# Nanobody mutations against a Lactobacillales DNA lyase

The target is DNA-(apurinic or apyrimidinic site) lyase from Lactobacillales, possibly one domain of it.

Target sequence: MEVYFLSKKLGPEPSEQDFDLQVFQVALAKSKKPIKSHLLDQTLVAGLGNIYVDEVLWRAQVHPARPSQTLTAEEATAIYDQTIAVLGQAVEKGGSTIRTYTNAFGEDGTMQDFHQVYDKAGQECVRCGTIIEKIQLGGRGTHFCPQCQRRN

Starting nanobody, numbered sequentially along the chain: QVQLVESGGGVVQPGRSLRLSCAASGSGFRIDGMGWYRQAPGKQRELVASILVPGGFTNYADSVKGRFTISRDNSKNTMYLQMNSLKPEDTAVYYCYAFVELLLGRRIVGQERYWGQGTQVTVSS

Folding the sequences together gives this model.
């Protein structure tokens, strides 16, 4: 066997036009990967890094260690909607300005504080008041609310 | 856009009960969670109870567990706090809050936390 470079198949852009909910749900149903690791590998949708994946999962109320195949249709839809809202909101505010993305990569502050869980361990969840936790998942610091994002 | 109106506060004797209500009104939002914080004179605001809209899961401060019950009427965007076996230490201004998704049509365009104006609860003989 010649050394094959495995082509990294990038997922679609996080827009309603390119990111198909049914395709997303089917891909989730086939995988035992923790949902955070699955979103980070860029095969389901392009654009979620370590910071924004924690924020999306908190907004969708899904625990980051949930195996993808265990997610309900409602949970998958919530992740789909929040991915578009978080990444799309950053693109569309004030037009196509890179400054709208700066809250994920810097301090732009053009609407509101987008970080509700990332680097907030020990602080109260703004939704329910439960203390935010941090764990290691796949070698990455992972932030979540244990009440909003239940394992079961 | 979103308005929260508390009601049900008042002056009661120790051991009695009160029921607080918080009604959310306005348009262009969907509620994800609601709850109550309280602030006694000279103290920091503290969580009392909260309820998640998906799943109905509740959280309570240790000081009120077993005495207070939070509930929500899903059809009315109204939350209740049943406060039983009231103690002088429960005297505070009680603030409802709601954590909401802001909507433009069907699109989620933001998330915000809203606060009511507060309602006084006084437990004294």
């Amino acid at each position: 066997m010649e050394v094959y470079f495995l082509s990294k198949k990038l997922g679609p852009e996080p827009s309603e036009q390119d990111f198909d909910l049914q395709v997303f749900q089917v891909a989730l149903a086939k995988s035992k990967k923790p949902i955070k690791s699955h979103l980070l590998d860029q095969t389901l949708v392009a654009g979620l890094g370590n910071i924004y994946v924690d924020e999306v999962l908190w907004r969708a109320q899904v625990h980051p260690a949930r195996p993808s195949q265990t997610l309900t249709a409602e949970e998958a839809t919530a992740i789909y909607d929040q991915t578009i809202a978080v990444l799309g909101q950053a693109v569309e505010k004030g037009g196509s300005t890179i400054r709208t993305y700066t809250n994920a990569f810097g301090e732009d502050g053009t609407m509101q504080d987008f970080h509700q869980v990332y680097d907030k361990a020990g602080q109260e969840c703004v939704r329910c008041g439960t203390i935010i936790e941090k764990i290691q998942l796949g070698g990455r610091g992972t932030h979540f609310c244990p009440q909003c994002q239940r394992r079961n | 856009q979103v308005q929260l109106v508390e009601s049900g506060g008042g002056v009661v004797q120790p051991g009695r009960s009160l029921r607080l209500s918080c009604a959310a009104s306005g348009s262009g939002f969907r509620i994800d969670g609601m709850g109550w914080y309280r602030q006694a004179p000279g103290k920091q605001r503290e969580l009392v109870a909260s309820i998640l809209v998906p799943g109905g899961f509740t959280n309570y401060a240790d000081s009120v567990k077993g005495r207070f019950t939070i509930s929500r009427d899903n059809s009315k965007n109204t939350m209740y706090l049943q406060m039983n076996s009231l103690k002088p230490e429960d005297t505070a201004v009680y603030y409802c809050y709601a954590f909401v998704e802001l909507l433009l049509g069907r699109r989620i365009v933001g998330q915000e936390r809203y606060w009511g104006q507060g309602t006084q609860v006084t437990v004294s003989s």

All structures and binding effects here come from computational prediction, not from laboratory measurement.

## Candidate 1: E101R

With E101R engineered into the binder, the target is predicted to find it a far looser partner. In CDR3, E101 hydrogen-bonds to target Q82, whereas the arginine variant cannot be placed on the target with confidence. Reversing the charge near target R59 may introduce repulsion. The starting design remains the parent, the best design so far.

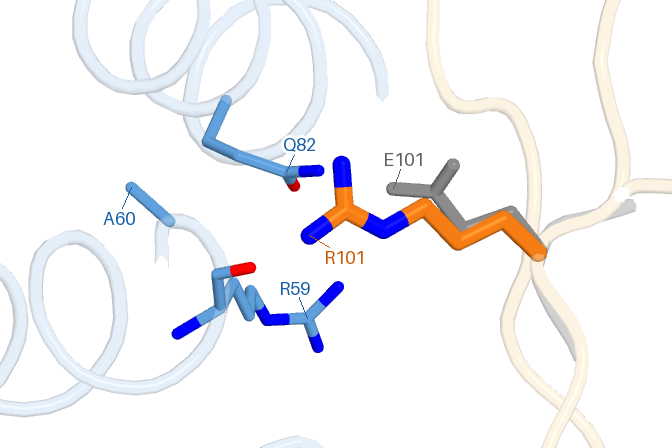
E101R overlaid on the parent's pose near target R59, A60 and Q82, with the old side chain gray, the new one orange and target residues blue. These views use one predicted model apiece and draw its polar contacts as dashes; the discussion ignores those that don't recur across predictions.

## Candidate 2: G110Q

The computed effect of G110Q on binding is detrimental. Neither residue at this CDR3 position keeps a steady contact with the target, so contacts do not explain the loss. Glycine may allow a loop shape that glutamine disfavors, and it stays.

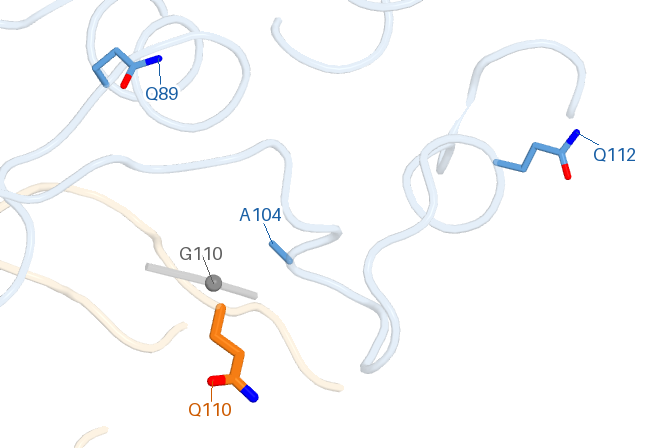
G110Q with target Q89, A104 and Q112.

## Candidate 3: Y97V

The predicted binding outlook for Y97V is negative. Y97 of CDR3 lies against target R127 and hydrogen-bonds to its backbone, while the valine variant has no reliable pose. Valine is short and lacks a hydroxyl, so it probably cannot replace either interaction. The mutation is dropped.

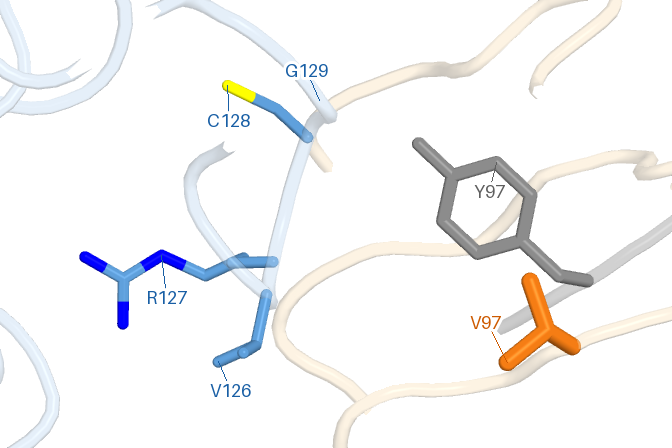
Y97V with target V126, R127, C128 and G129.

## Candidate 4: F99S

Modelled binding after F99S is better than the parent's. In CDR3, F99 rests against target W58, V126 and R127; serine keeps only R127, and the pose shifts. Binder D32 now packs against R127, E101 forms a salt bridge with target R59, and R106 meets target I84. Binder L52, P54 and Y97 lose their packing with target Q147, Q61 and R127, respectively.

Removing the bulky ring plausibly lets the nanobody settle into a better overall fit. F99S becomes the parent.

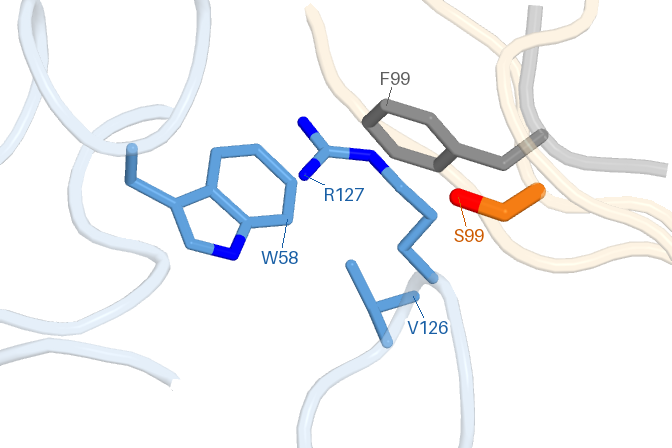
F99S with target W58, V126 and R127.

## Candidate 5: R106V

Should R106V be adopted, the target is expected to be held about as tightly. R106 of CDR3 forms salt bridges with target E16 and D81 and packs against I84, while valine only grazes E16. Those bridges apparently add little net benefit, perhaps because water competes for the charges. The parent keeps R106.

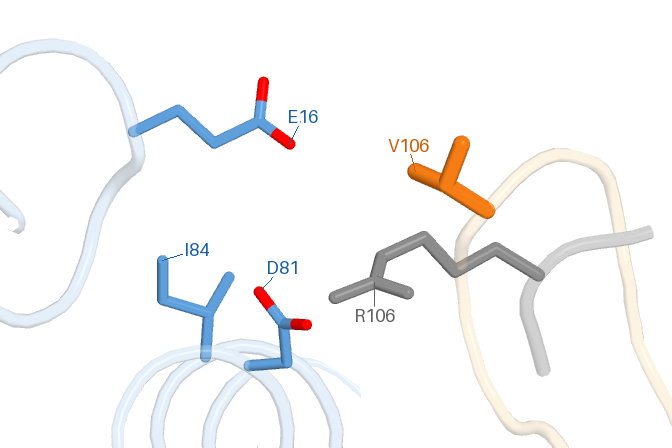
R106V with target E16, D81 and I84.

## Candidate 6: S99R

Set against the parent, S99R far underperforms in predicted binding. Serine sits against target R127, but arginine leaves the complex without a dependable pose. It likely restores bulk where a small residue does better and adds a positive charge beside R127. S99 is retained.

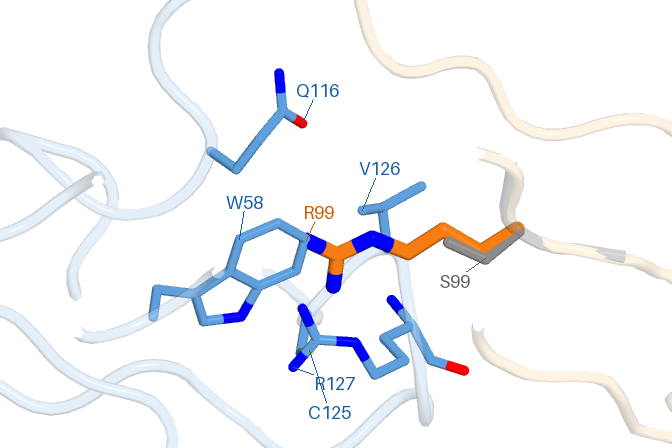
S99R overlaid on the parent's pose, with target W58, Q116, C125, V126 and R127.

## Candidate 7: L52R

If L52R is introduced, the target is predicted to find the binder a much looser partner. L52 of CDR2 packs against target R127 and C148. Arginine gives up R127, contacts Q61 and C148, and hydrogen-bonds to Q61 and the C148 backbone. The new bonds seem a poor trade for leucine's nonpolar fit, especially with a positive charge brought near R127. L52 stays.

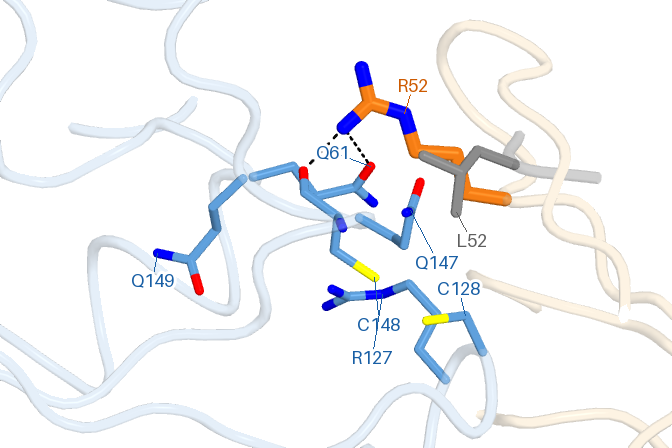
L52R with target Q61, R127, C128, Q147, C148 and Q149.

## Candidate 8: Y97E

The modelled effect of Y97E on binding is strongly detrimental. Tyrosine hydrogen-bonds to the backbone of target R127, and with glutamate no trustworthy pose emerges. An acid might seem a match for arginine, but ionized glutamate cannot donate a hydrogen bond. Together with Y97V, this suggests that tyrosine's reach and hydroxyl matter. The parent is unchanged.

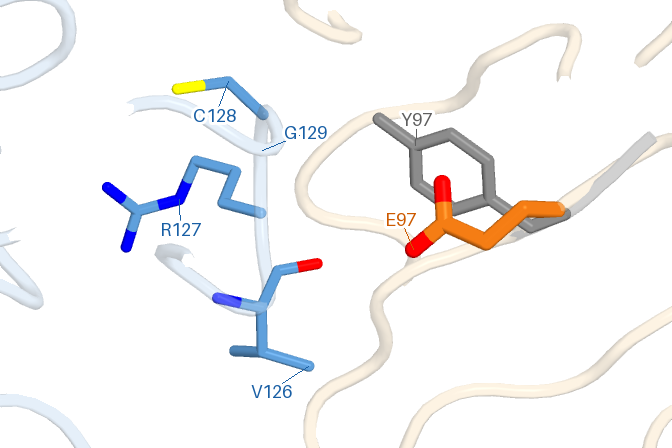
Y97E overlaid on the parent's pose, with target V126, R127, C128 and G129.

## Candidate 9: G33N

For G33N, the computed binding outlook is strongly negative. G33 of CDR1 only brushes target R127, yet asparagine leaves the binder's placement uncertain. There may be no room for a side chain, or the loop may need glycine's backbone freedom. The mutation is discarded.

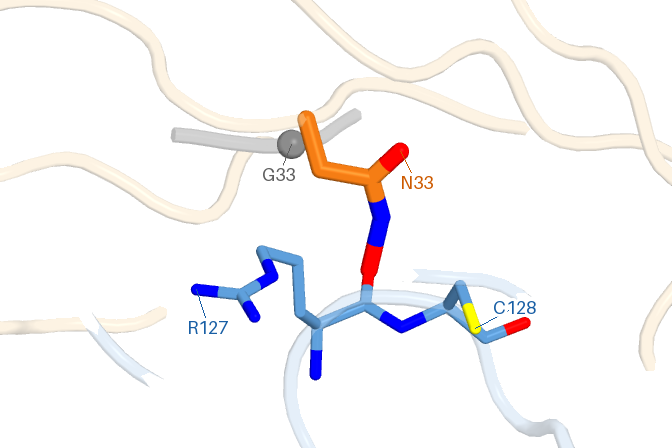
G33N with target R127 and C128.

## Candidate 10: R113D

Predicted binding after R113D is far worse than the parent's. R113 of CDR3 lies along target V126 and hydrogen-bonds to the backbone of C125 and V126. The aspartate variant has no well-defined pose, probably because a short acid can neither reach that backbone nor donate to its carbonyls. R113 is kept.

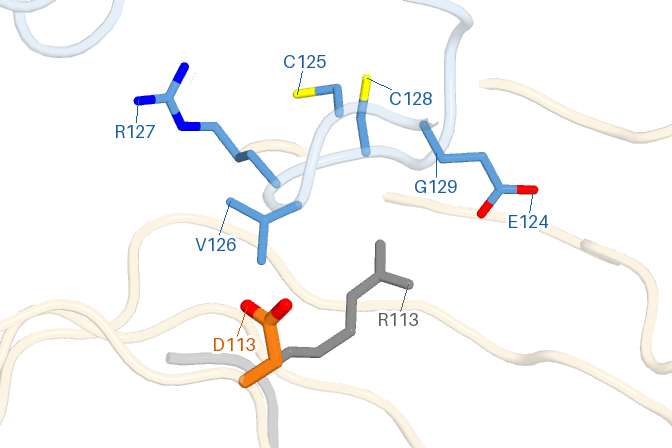
R113D overlaid on the parent's pose, with target E124 through G129.

## Candidate 11: G33E

Should G33E be adopted, the model expects the target to be held far more weakly. Glycine's light touch on target R127 again gives way to an unresolved pose. Both a neutral and an acidic replacement fare badly, which points to space or backbone shape more than charge. G33 remains.

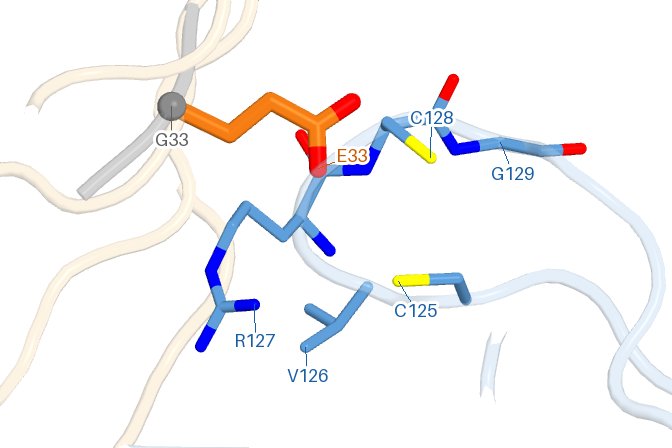
G33E overlaid on the parent's pose, with target C125 through G129.

## Candidate 12: Q111K

Q111K falls far short of the parent in computed binding. Q111 of CDR3 packs against target W58, Q116 and V126 and hydrogen-bonds to R59. Lysine keeps only W58 and brings its charge close to target R127, a likely source of repulsion. Binder E101 and I108 also lose their salt bridge and packing, respectively, with R59, and R106 leaves target I84. Glutamine is retained.

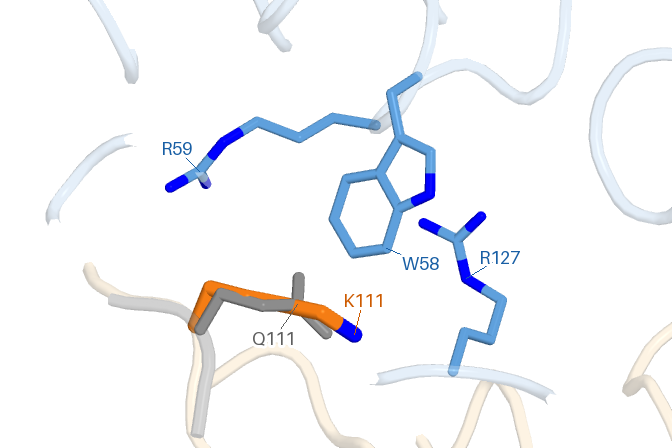
Q111K with the parent overlaid on the new pose, showing target W58, R59 and R127.

## Candidate 13: P54K

With P54K built in, the target is predicted to find the binder a tighter partner. P54 of CDR2 scarcely reaches target Q61. Lysine packs against Q61, hydrogen-bonds to it through its own backbone, and also bonds to the backbone of target A60. Elsewhere, binder R107 gains a salt bridge with target E92, while N59 and R106 lose packing with target Q147 and I84, respectively.

Lysine offers reach and a backbone NH, both absent in proline, which may explain the gain. The new parent is F99S/P54K.

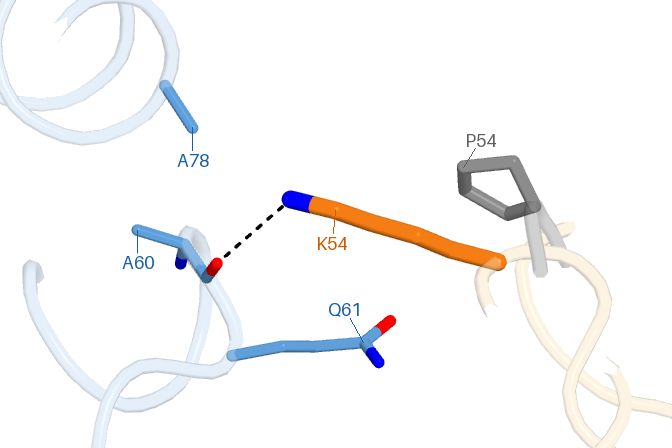
P54K with target A60, Q61 and A78.

## Candidate 14: E112G

The predicted effect of E112G on binding is favorable. E112 of CDR3 only skims target V126, while glycine lightly touches F105, T110, M111, Q112 and V126 as the pose shifts. Binder F29 and V100 now pack against target F105, and L52 regains target Q147. The K54 backbone bond to target Q61 is lost, as are the salt bridges from E101 to target R59 and from R106 to target E16.

Removing the charged side chain may let the loop approach more closely, exchanging polar contacts for hydrophobic packing. E112G is carried forward.

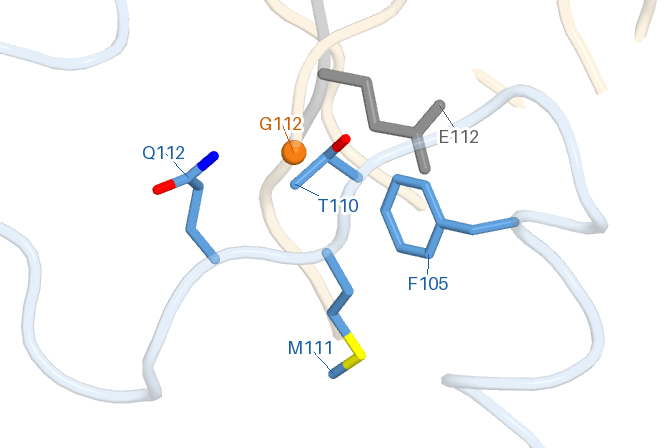
E112G with target F105, T110, M111 and Q112.

## Candidate 15: L104Q

The modelled binding outlook for L104Q is neutral. L104 of CDR3 makes only glancing contact with target Y101, and glutamine makes no lasting contact, so there seems little to lose here. The parent stands.

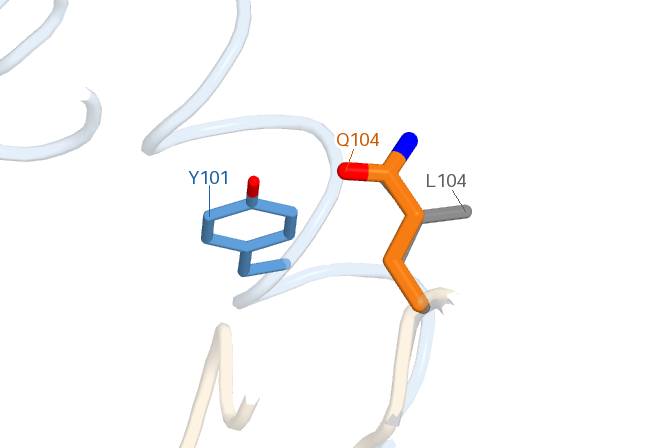
L104Q with target Y101.

## Candidate 16: L52G

Computed binding after L52G is worse than the parent's. Leucine nestles against target R127, C128, Q147 and C148, whereas glycine holds no stable contact. The pose shifts, and binder F57 leaves target R150 for R127, C128 and C148, apparently filling the vacancy. Binder F29 and K54 also lose their packing with target F105 and Q61, respectively. As with L52R, the result suggests that this patch prefers a nonpolar side chain that fills it. L52 is kept.

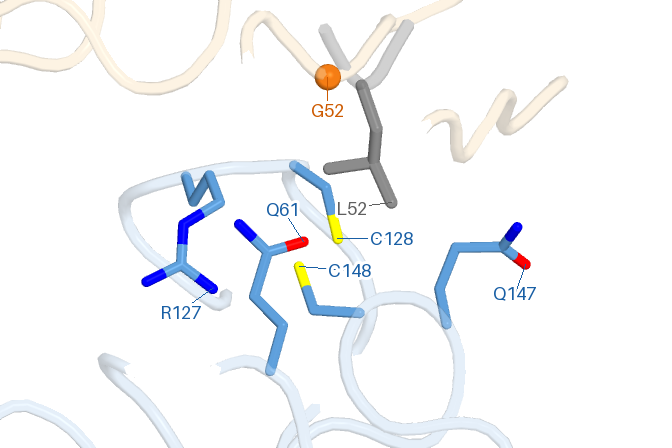
L52G with target Q61, R127, C128, Q147 and C148.

## The resulting design

The best design is P54K/F99S/E112G. It has a confidently modelled interface and is predicted to bind far better than the starting nanobody.

Final sequence: QVQLVESGGGVVQPGRSLRLSCAASGSGFRIDGMGWYRQAPGKQRELVASILVKGGFTNYADSVKGRFTISRDNSKNTMYLQMNSLKPEDTAVYYCYASVELLLGRRIVGQGRYWGQGTQVTVSS

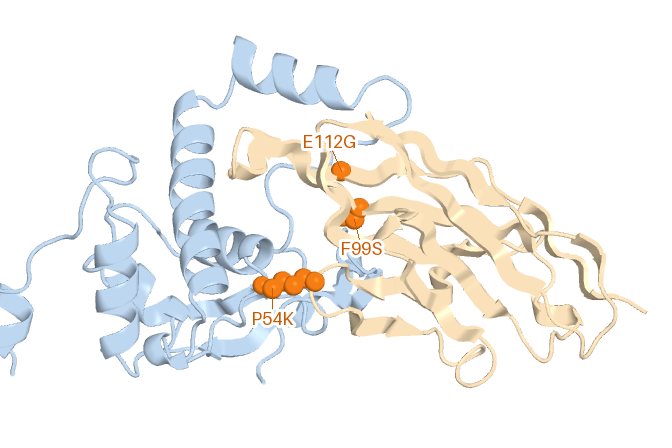
The whole final complex, with the target pale blue, the binder pale orange and side chains that differ from the start as orange spheres.

## What this target wants

The predictions favor a close fit around target C125 through C128. Binder Y97 and R113 supply long hydrogen-bond donors to that backbone, L52 supplies nonpolar packing, and neutral Q111 lies against target W58 and V126. Binder D32 forms a salt bridge with target R127, and F29, V100, L102 and Y114 gather around target F105, although no mutation tests these directly.

The predictions also favor small residues at binder positions 33, 99, 110 and 112, with serine at 99 and glycine at the others. Lysine is preferred over proline at 54, near target Q61. Positions 104 and 106 tolerate the substitutions tried.

The changes to avoid, by these predictions, are shortening Y97 or R113, emptying position 52, and adding a side chain at 33 or 110. Positive charge is strongly disfavored at binder positions 52, 99, 101 and 111, all near target R59 or R127.